# Changing a nanobody against FAD assembly factor SdhE

Target, FAD assembly factor SdhE from Ruminobacter: MKTESQWDSLKWKSRRGMKELDLMLEPYVNDYLPQASDQEFDEYNTFLDCTDLELVRYLLRRQTPVDPLVVKVVNSIIAYHEKILKENIG

Starting nanobody, numbered sequentially along the chain: QVQLVETGGGLVQAGGSLRLSCAASGRTLSEYFIAWFRQAPGTEREFVALIFWSGGTIYADSVKGRFVISRDNDKNMAYLQMNSLKSEDTAIYYCGALDLLSLLRRGSGNNADYWGQGTQVTVSS

Predicted complex (target, then binder):
Amino acid sequence: MKTESQWDSLKWKSRRGMKELDLMLEPYVNDYLPQASDQEFDEYNTFLDCTDLELVRYLLRRQTPVDPLVVKVVNSIIAYHEKILKENIG
Amino acid sequence: QVQLVETGGGLVQAGGSLRLSCAASGRTLSEYFIAWFRQAPGTEREFVALIFWSGGTIYADSVKGRFVISRDNDKNMAYLQMNSLKSEDTAIYYCGALDLLSLLRRGSGNNADYWGQGTQVTVSS
Repeated sequence: MKTESQWDSLKWKSRRGMKELDLMLEPYVNDYLPQASDQEFDEYNTFLDCTDLELVRYLLRRQTPVDPLVVKVVNSIIAYHEKILKENIG
Repeated sequence: QVQLVETGGGLVQAGGSLRLSCAASGRTLSEYFIAWFRQAPGTEREFVALIFWSGGTIYADSVKGRFVISRDNDKNMAYLQMNSLKSEDTAIYYCGALDLLSLLRRGSGNNADYWGQGTQVTVSS
């Protein structure tokens, strides 16, 4: 139920200009999130308010976020990648 | 930095079993995906098994149904249970630790961020 404008804004916000983050975030935004709920869209948007350094540390499990919403989104992104890697390796 | 040490290798008859262990120190294994690789003389190192943070697993086709990878984060250990061993399983077995980026960047993947020194497994017929 999100508009094209809301999606364009989210995609812009997801592009951090850091290769590590783009590698981890772009597949999730482009391939998973369009099939997810509006709640997941909003939670991901909030997660993007973290700094690039925080996002890298969270996604690589070098630091645990304090905010349970951020924890939820980090786990969702990791689970997505694990699923895709499992389907493609082997 | 994480340090990895493999143990449990040895000589075993075909059809037998061995359990390899990978002990970690310096950092916790819970921060890594853990993989086992093997290398026979004159060959390239090949992927054997991987366990994700979630506990999900991937196996090479050559070992599916015979090998089981596991981890015990409380003991900072990973394991490879090898059953129904064949002569072609003879190799030096390595455990490796890698993160999500290492897997996503993997083109011709026999790389990990950290490796043990390996343990020899020899399967006699």

Every structure and outcome here is a computed prediction, and none comes from a binding measurement.

## F52I + D99L

What is the likely effect of F52I + D99L on the starting design, the first template?

Result: Likely a large loss in binding, so the template stands. In the binder's CDR2, Phe52 lies against target Glu82, Leu85 and Lys86, whereas isoleucine reaches only Glu82. In CDR3, replacing Asp99 removes a salt bridge to target Arg62 and packing on target Leu60. Either loss could be responsible.

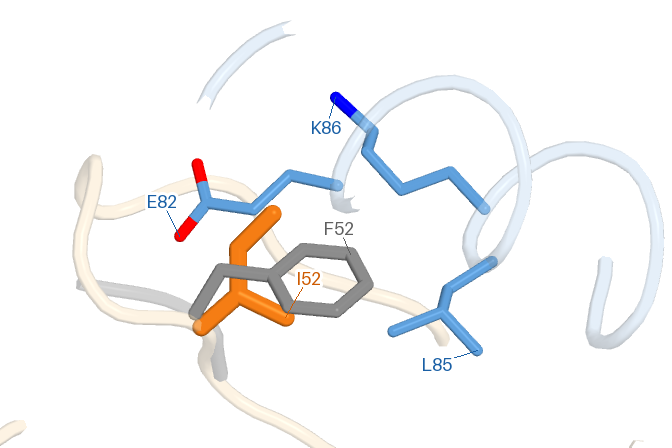
F52I beside target Glu82, Leu85 and Lys86, with the old side chain gray, the new one orange and target residues blue. The close-ups each come from a single predicted structure, whose polar contacts are dashed; the discussion ignores those that don't recur across predictions.

## W53F + S108T

If W53F + S108T were made, would you expect a stronger or weaker binder?

Result: Stronger, by prediction, and this design becomes the template. Binder Phe53 gives up tryptophan's contact with target Leu60 but retains Arg61, Ile78 and the backbone hydrogen bond to Glu82. In CDR3, Thr108 packs against target Ile89, where serine has no lasting contact. Binder Ser30 also gains a backbone hydrogen bond to target Arg61. The smaller ring, threonine's extra methyl group or both may help.

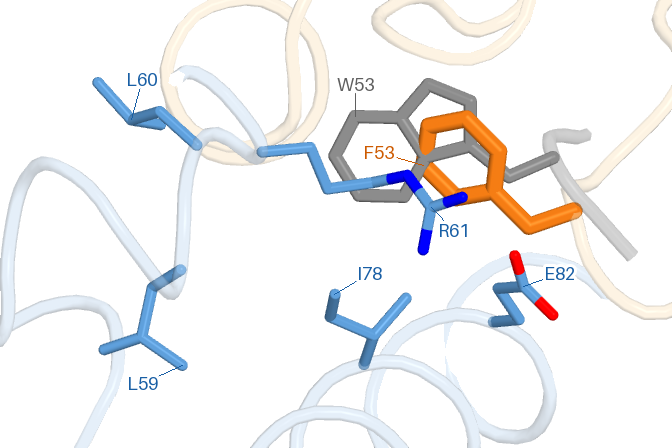
W53F with target Leu59, Leu60, Arg61, Ile78 and Glu82.

## Y32R + L104Y

Is Y32R + L104Y likely to harm binding?

Result: Yes, likely harmful, and neither change is kept. In CDR1, binder Tyr32 rests on target Arg62, so arginine here brings like charges together. In CDR3, Tyr104 adds a hydrogen bond to target His81 and packing on Leu85, but loses leucine's contact with Met24. Repulsion or poorer nonpolar fit may outweigh the new bond.

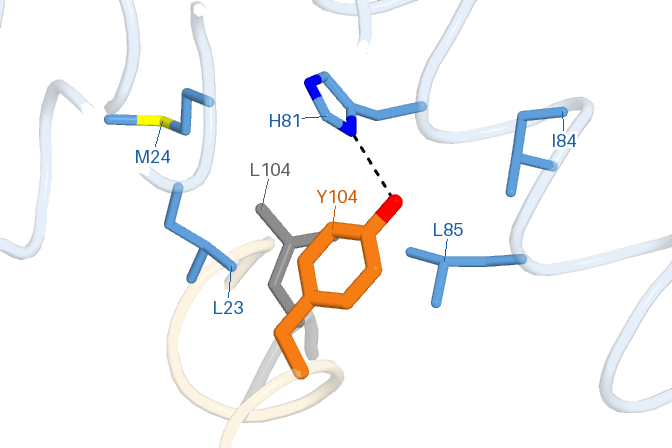
L104Y with target Leu23, Met24, His81, Ile84 and Leu85.

## F53N + T108S

Would F53N + T108S be worth keeping for predicted binding?

Result: No, predicted binding declines sharply. Binder Asn53 still meets target Arg61 but loses Ile78 and the backbone hydrogen bond to Glu82, while binder Ser108 only grazes target Ile89. Both changes remove nonpolar surface that faces a target isoleucine, a plausible cause of the decline.

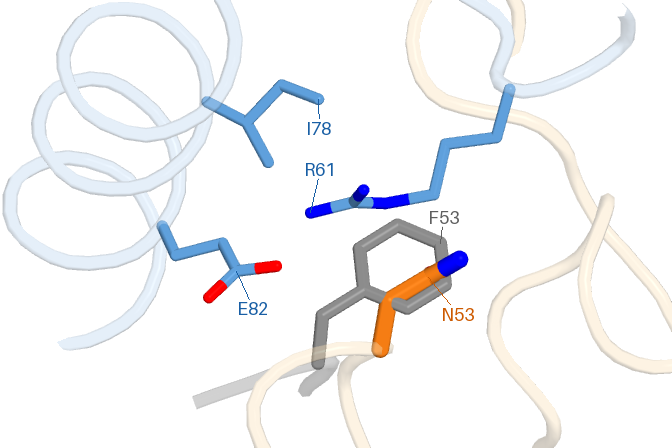
F53N with target Arg61, Ile78 and Glu82.

## D99R + L101Y

What is the likely effect of D99R + L101Y?

Result: Likely a large loss in binding. Binder Arg99 replaces the salt bridge to target Arg62 with a pairing of positive charges. Binder Tyr101 keeps target Glu20 and picks up Leu23, but loses leucine's contacts with Met24 and Leu60. The salt bridge from binder Arg105 to target Glu20 also disappears, so both charge and shape may be at fault.

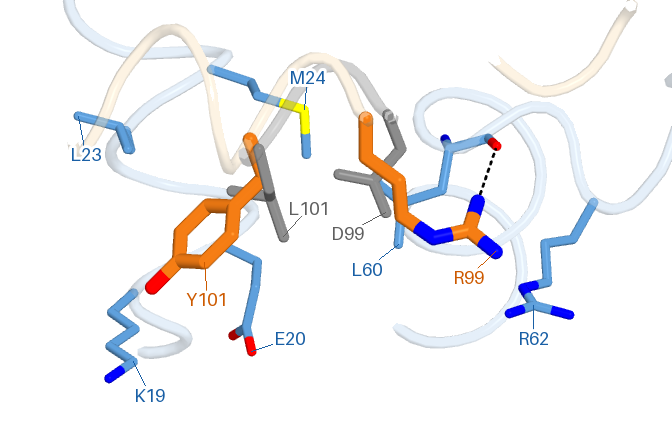
L101Y and D99R with target Lys19, Glu20, Leu23, Met24, Leu60 and Arg62.

## F52I + L100T

With F52I + L100T, would you expect a stronger or weaker binder?

Result: Much weaker, as modelled. In the template, binder Phe52 packs on target Glu82 and Lys86, and binder Leu100, in CDR3, on target Met24 and His81. The new design cannot be placed reliably on the target, so its contacts are unknown. Threonine may be too short and polar to stand in for leucine, though F52I could also contribute.

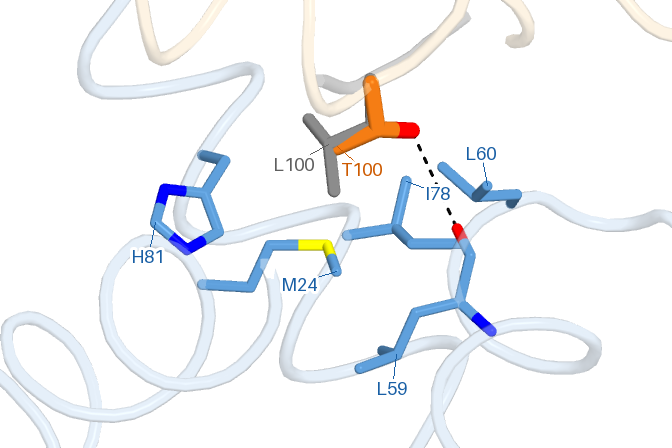
L100T with target Met24, Leu59, Leu60, Ile78 and His81.

## F52I + T108S

Is F52I + T108S likely to harm binding?

Result: Yes, likely very harmful. Binder Ile52 keeps the template's contacts with target Glu82 and Lys86, but nearby binder Ser54 loses a hydrogen bond to Glu82. Binder Ser108 lets go of target Ile89. Isoleucine branches close to the backbone and may disturb CDR2, although its effect cannot be separated from that of T108S.

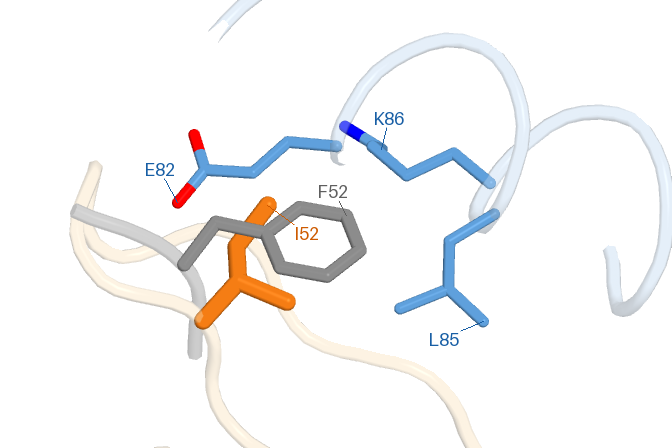
F52I with target Glu82, Leu85 and Lys86.

## F52L + L101I

Would F52L + L101I be worth keeping for predicted binding?

Result: Not especially; predicted binding barely changes, and the template stays. Binder Ile101 covers target Glu20, Met24 and Leu60 just as leucine does. Binder Leu52 keeps target Glu82 and loses Lys86, while binder Phe53 and Ile58 gain packing on target Glu82 and Leu85, respectively. Position 52 apparently need not be aromatic, and leucine may suit it better than isoleucine.

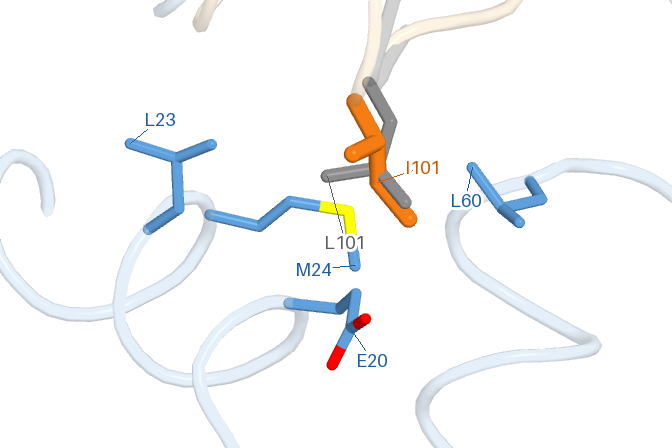
L101I with target Glu20, Leu23, Met24 and Leu60.

## T57K + L100I

What is the likely effect of T57K + L100I?

Result: Likely a large loss in binding. Binder position 57, in CDR2, only brushes target Lys86 as either threonine or lysine. Binder Ile100 keeps target His81 but trades Met24 for Ile78. Since isoleucine matches leucine in size, shape may matter here, though the added positive charge near Lys86 could also hurt.

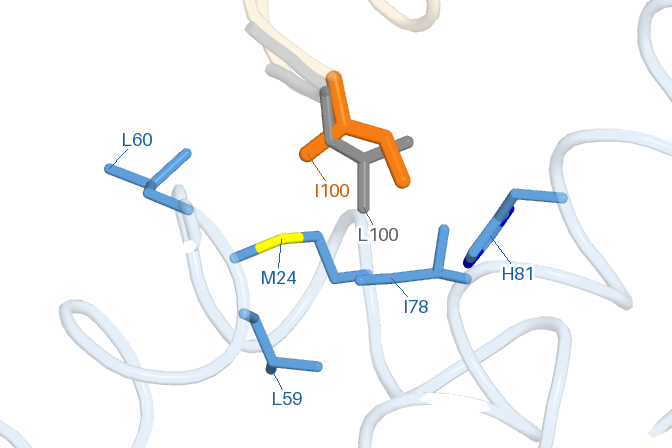
L100I with target Met24, Leu59, Leu60, Ile78 and His81.

## F33T + L104M

Would you expect F33T + L104M to give a stronger or weaker binder?

Result: Much weaker, by prediction. Binder Met104 retains leucine's contacts with target Leu23, Met24 and His81. In CDR1, binder Thr33 loses phenylalanine's packing on target Glu82. That suggests the missing ring matters, but a more flexible methionine could carry a cost that the contacts do not show.

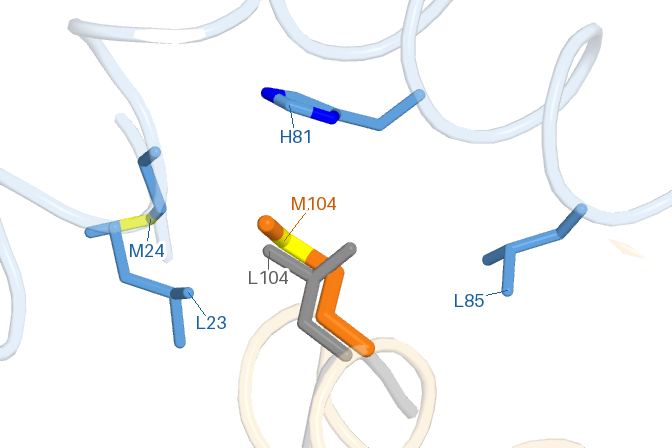
L104M with target Leu23, Met24, His81 and Leu85.

## F53Q + L100G

Is F53Q + L100G likely to harm binding?

Result: Yes, likely very harmful, and no reliable bound arrangement emerges. Glutamine replaces the binder ring that lies against target Arg61 and Ile78, while glycine removes the side chain that meets target Met24 and His81. Losing nonpolar bulk in both CDR2 and CDR3 probably leaves too little to seat the binder.

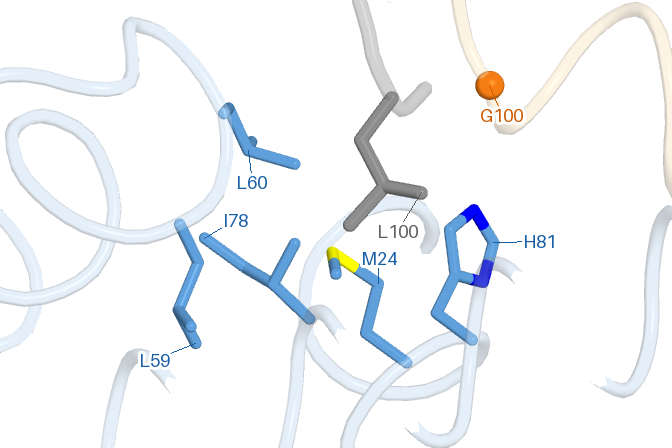
L100G with target Met24, Leu59, Leu60, Ile78 and His81.

## S54M + L100K

Would S54M + L100K be worth keeping for predicted binding?

Result: No, predicted binding falls steeply, and the binder's placement is uncertain. Binder Ser54 hydrogen-bonds to target Glu82 through both backbone and side chain, and methionine lacks its hydroxyl group. Binder Lys100 brings a charge to the position that packs on target Met24 and His81. Either mismatch could explain the fall.

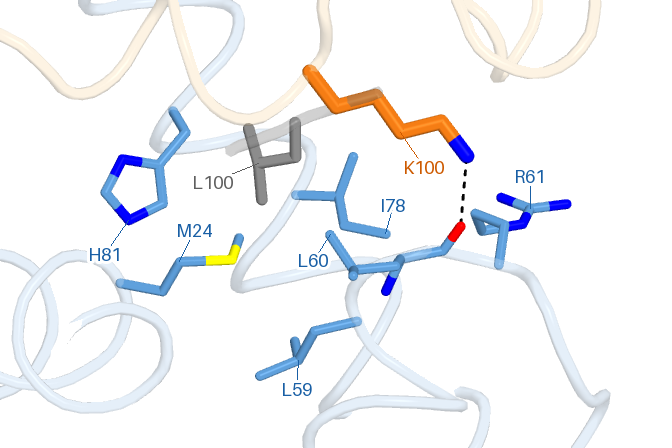
L100K with target Met24, Leu59, Leu60, Arg61, Ile78 and His81.

## Y32F + R105V

What is the likely effect of Y32F + R105V?

Result: Likely no real change, so the template is retained. Binder Phe32 loses tyrosine's contact with target Arg62. Binder Val105, in CDR3, gives up the salt bridge to target Glu20 and only skims Leu23. Both interactions appear dispensable, perhaps because water competes effectively for these charged target residues.

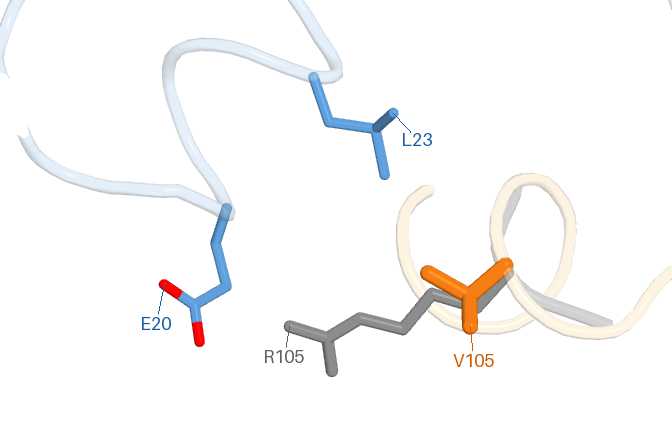
R105V with target Glu20 and Leu23.

## F53N + L103W

With F53N + L103W, would you expect a stronger or weaker binder?

Result: Much weaker, as modelled. Binder Asn53 again loses target Ile78 and the backbone hydrogen bond to Glu82, and binder Ser30 loses its bond to target Arg61. In CDR3, Trp103 keeps leucine's contact with target Leu85 and extends to Ile84. The repeated losses with asparagine make it a suspect, though tryptophan's bulk may also hurt.

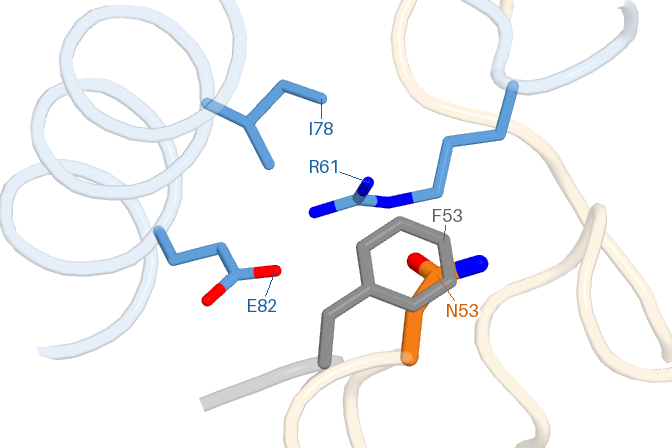
F53N with target Arg61, Ile78 and Glu82.

## F33Y + L104S

Is F33Y + L104S likely to harm binding?

Result: Yes, likely very harmful. Binder Tyr33 adds a hydrogen bond to target Glu82, but binder Phe53 and Ser54 each lose one to that residue, and Phe53 leaves target Ile78. Binder Ser104 loses target Leu23 and Met24 and scarcely reaches His81. Serine probably leaves this nonpolar patch uncovered, while tyrosine may compete with CDR2 for Glu82.

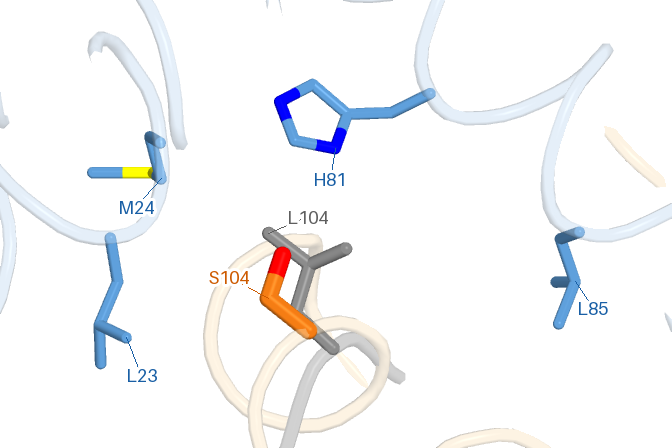
L104S with target Leu23, Met24, His81 and Leu85.

## S30Q + L100T

Would S30Q + L100T be worth keeping for predicted binding?

Result: No, predicted binding drops heavily, with no dependable model of the complex. The template's Ser30, in CDR1, bonds to target Arg61 through the backbone, which glutamine could in principle preserve. Threonine at binder position 100 has now accompanied this outcome with different partner changes, pointing to the loss of leucine's fit against target Met24 and His81.

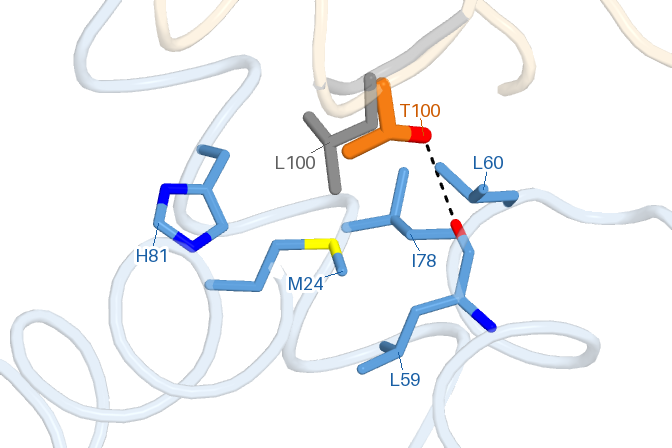
L100T with target Met24, Leu59, Leu60, Ile78 and His81.

## I58V + L100Y

What is the likely effect of I58V + L100Y?

Result: Likely a large loss in binding. Binder Val58, in CDR2, keeps target Lys86 and Ile89, and binder Tyr100 keeps target Met24 and His81. However, neighboring binder Asp99 loses its packing on target Leu60 and its salt bridge to Arg62. The larger ring may push CDR3 out of position, and new packing by binder Glu31 and Phe33 apparently does not compensate.

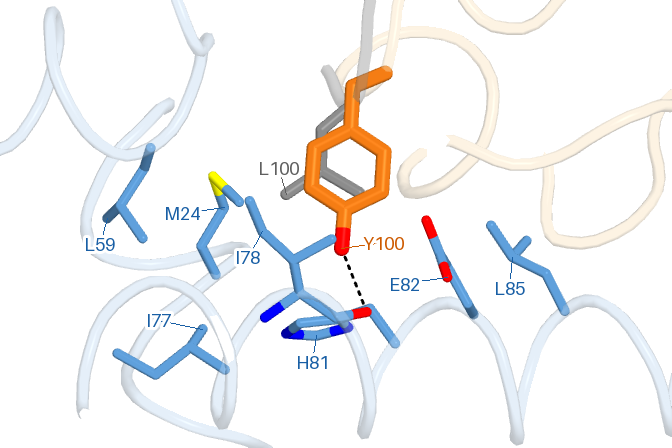
L100Y with target Met24, Leu59, Ile77, Ile78, His81, Glu82 and Leu85.

## T28P + G109P

If T28P + G109P were made, would you expect a stronger or weaker binder?

Result: Stronger, by prediction, and this design becomes the template. Binder position 28, in CDR1, has no persistent target contact before or after. In CDR3, Pro109 packs against target Ile89, where glycine makes no stable contact, and binder Phe53 gains packing on target Glu82. Proline restricts the backbone, so either change might also steady its loop in a shape suited to the target.

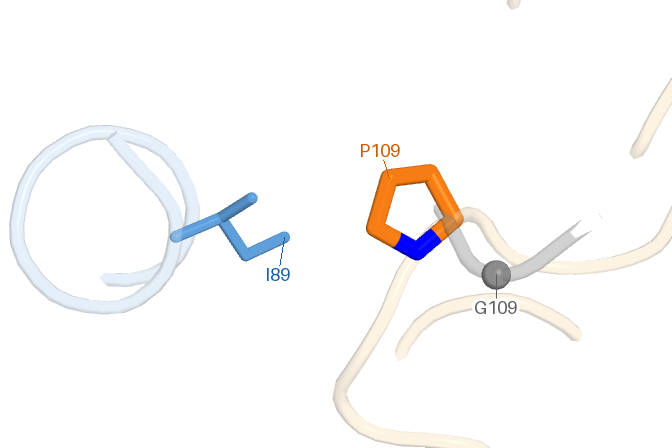
G109P with target Ile89.

## R27I + F53L

Is R27I + F53L likely to harm binding?

Result: Yes, likely harmful, so the template stands. In CDR1, Ile27 loses arginine's faint contact with target Arg62. Binder Leu53 retains target Arg61, Ile78 and the backbone hydrogen bond to Glu82, but no longer packs on Glu82. Binder Ser30 also loses its bond to target Arg61. Leucine may fill this site less well than a flat ring, although R27I could share the cost.

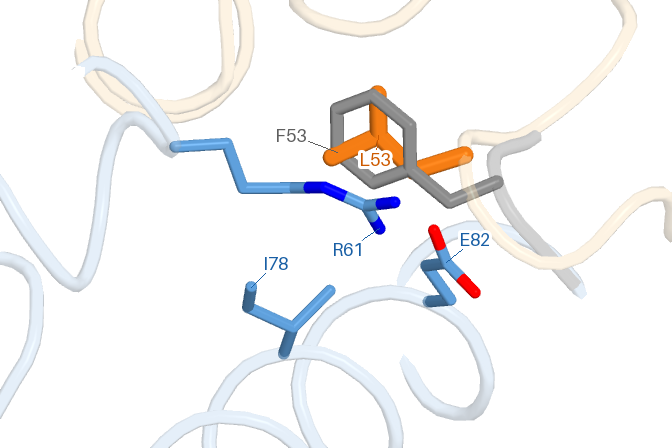
F53L with target Arg61, Ile78 and Glu82.

## The final design and what SdhE wants from a binder

The best design carries T28P + W53F + S108T + G109P. It is predicted to bind far better than the starting nanobody, and its interface is modelled with confidence.

Final sequence: QVQLVETGGGLVQAGGSLRLSCAASGRPLSEYFIAWFRQAPGTEREFVALIFFSGGTIYADSVKGRFVISRDNDKNMAYLQMNSLKSEDTAIYYCGALDLLSLLRRGTPNNADYWGQGTQVTVSS

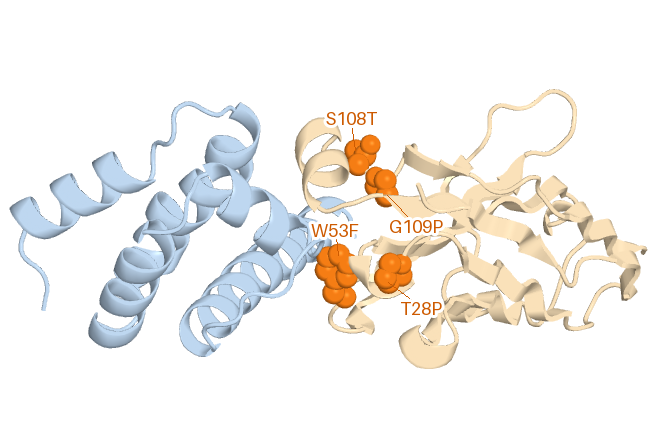
The final complex, with the target pale blue, the binder pale orange and side chains that differ from the start as orange spheres.

Because the changes come in pairs, preferences at single positions are inferences. The predictions favor nonpolar CDR3 side chains at binder positions 100, 101, 103 and 104, covering target Leu23, Met24, His81 and Leu85. Leu100 looks especially demanding, as every design with threonine, isoleucine, glycine, lysine or tyrosine there fares far worse. Position 101 appears to accept leucine or isoleucine, while leucine remains the favored choice at 103 and 104.

Around target Arg61, Ile78 and Glu82, the predictions favor phenylalanine at binder positions 33 and 53, with Ser54 supplying hydrogen bonds to Glu82. Binder position 52 appears to take phenylalanine or leucine. Target Ile89 seems to reward nonpolar contact, supplied in the final design by binder Ile58 and Pro109, and the proline pair at 28 and 109 is favored.

Near target Arg62, the predictions favor keeping the negative charge of binder Asp99, whereas the salt bridge from binder Arg105 to target Glu20 looks optional. They argue against arginine at binder position 32 or 99, isoleucine at 52, polar amides at 53, and giving up well-fitted nonpolar packing for an extra hydrogen bond.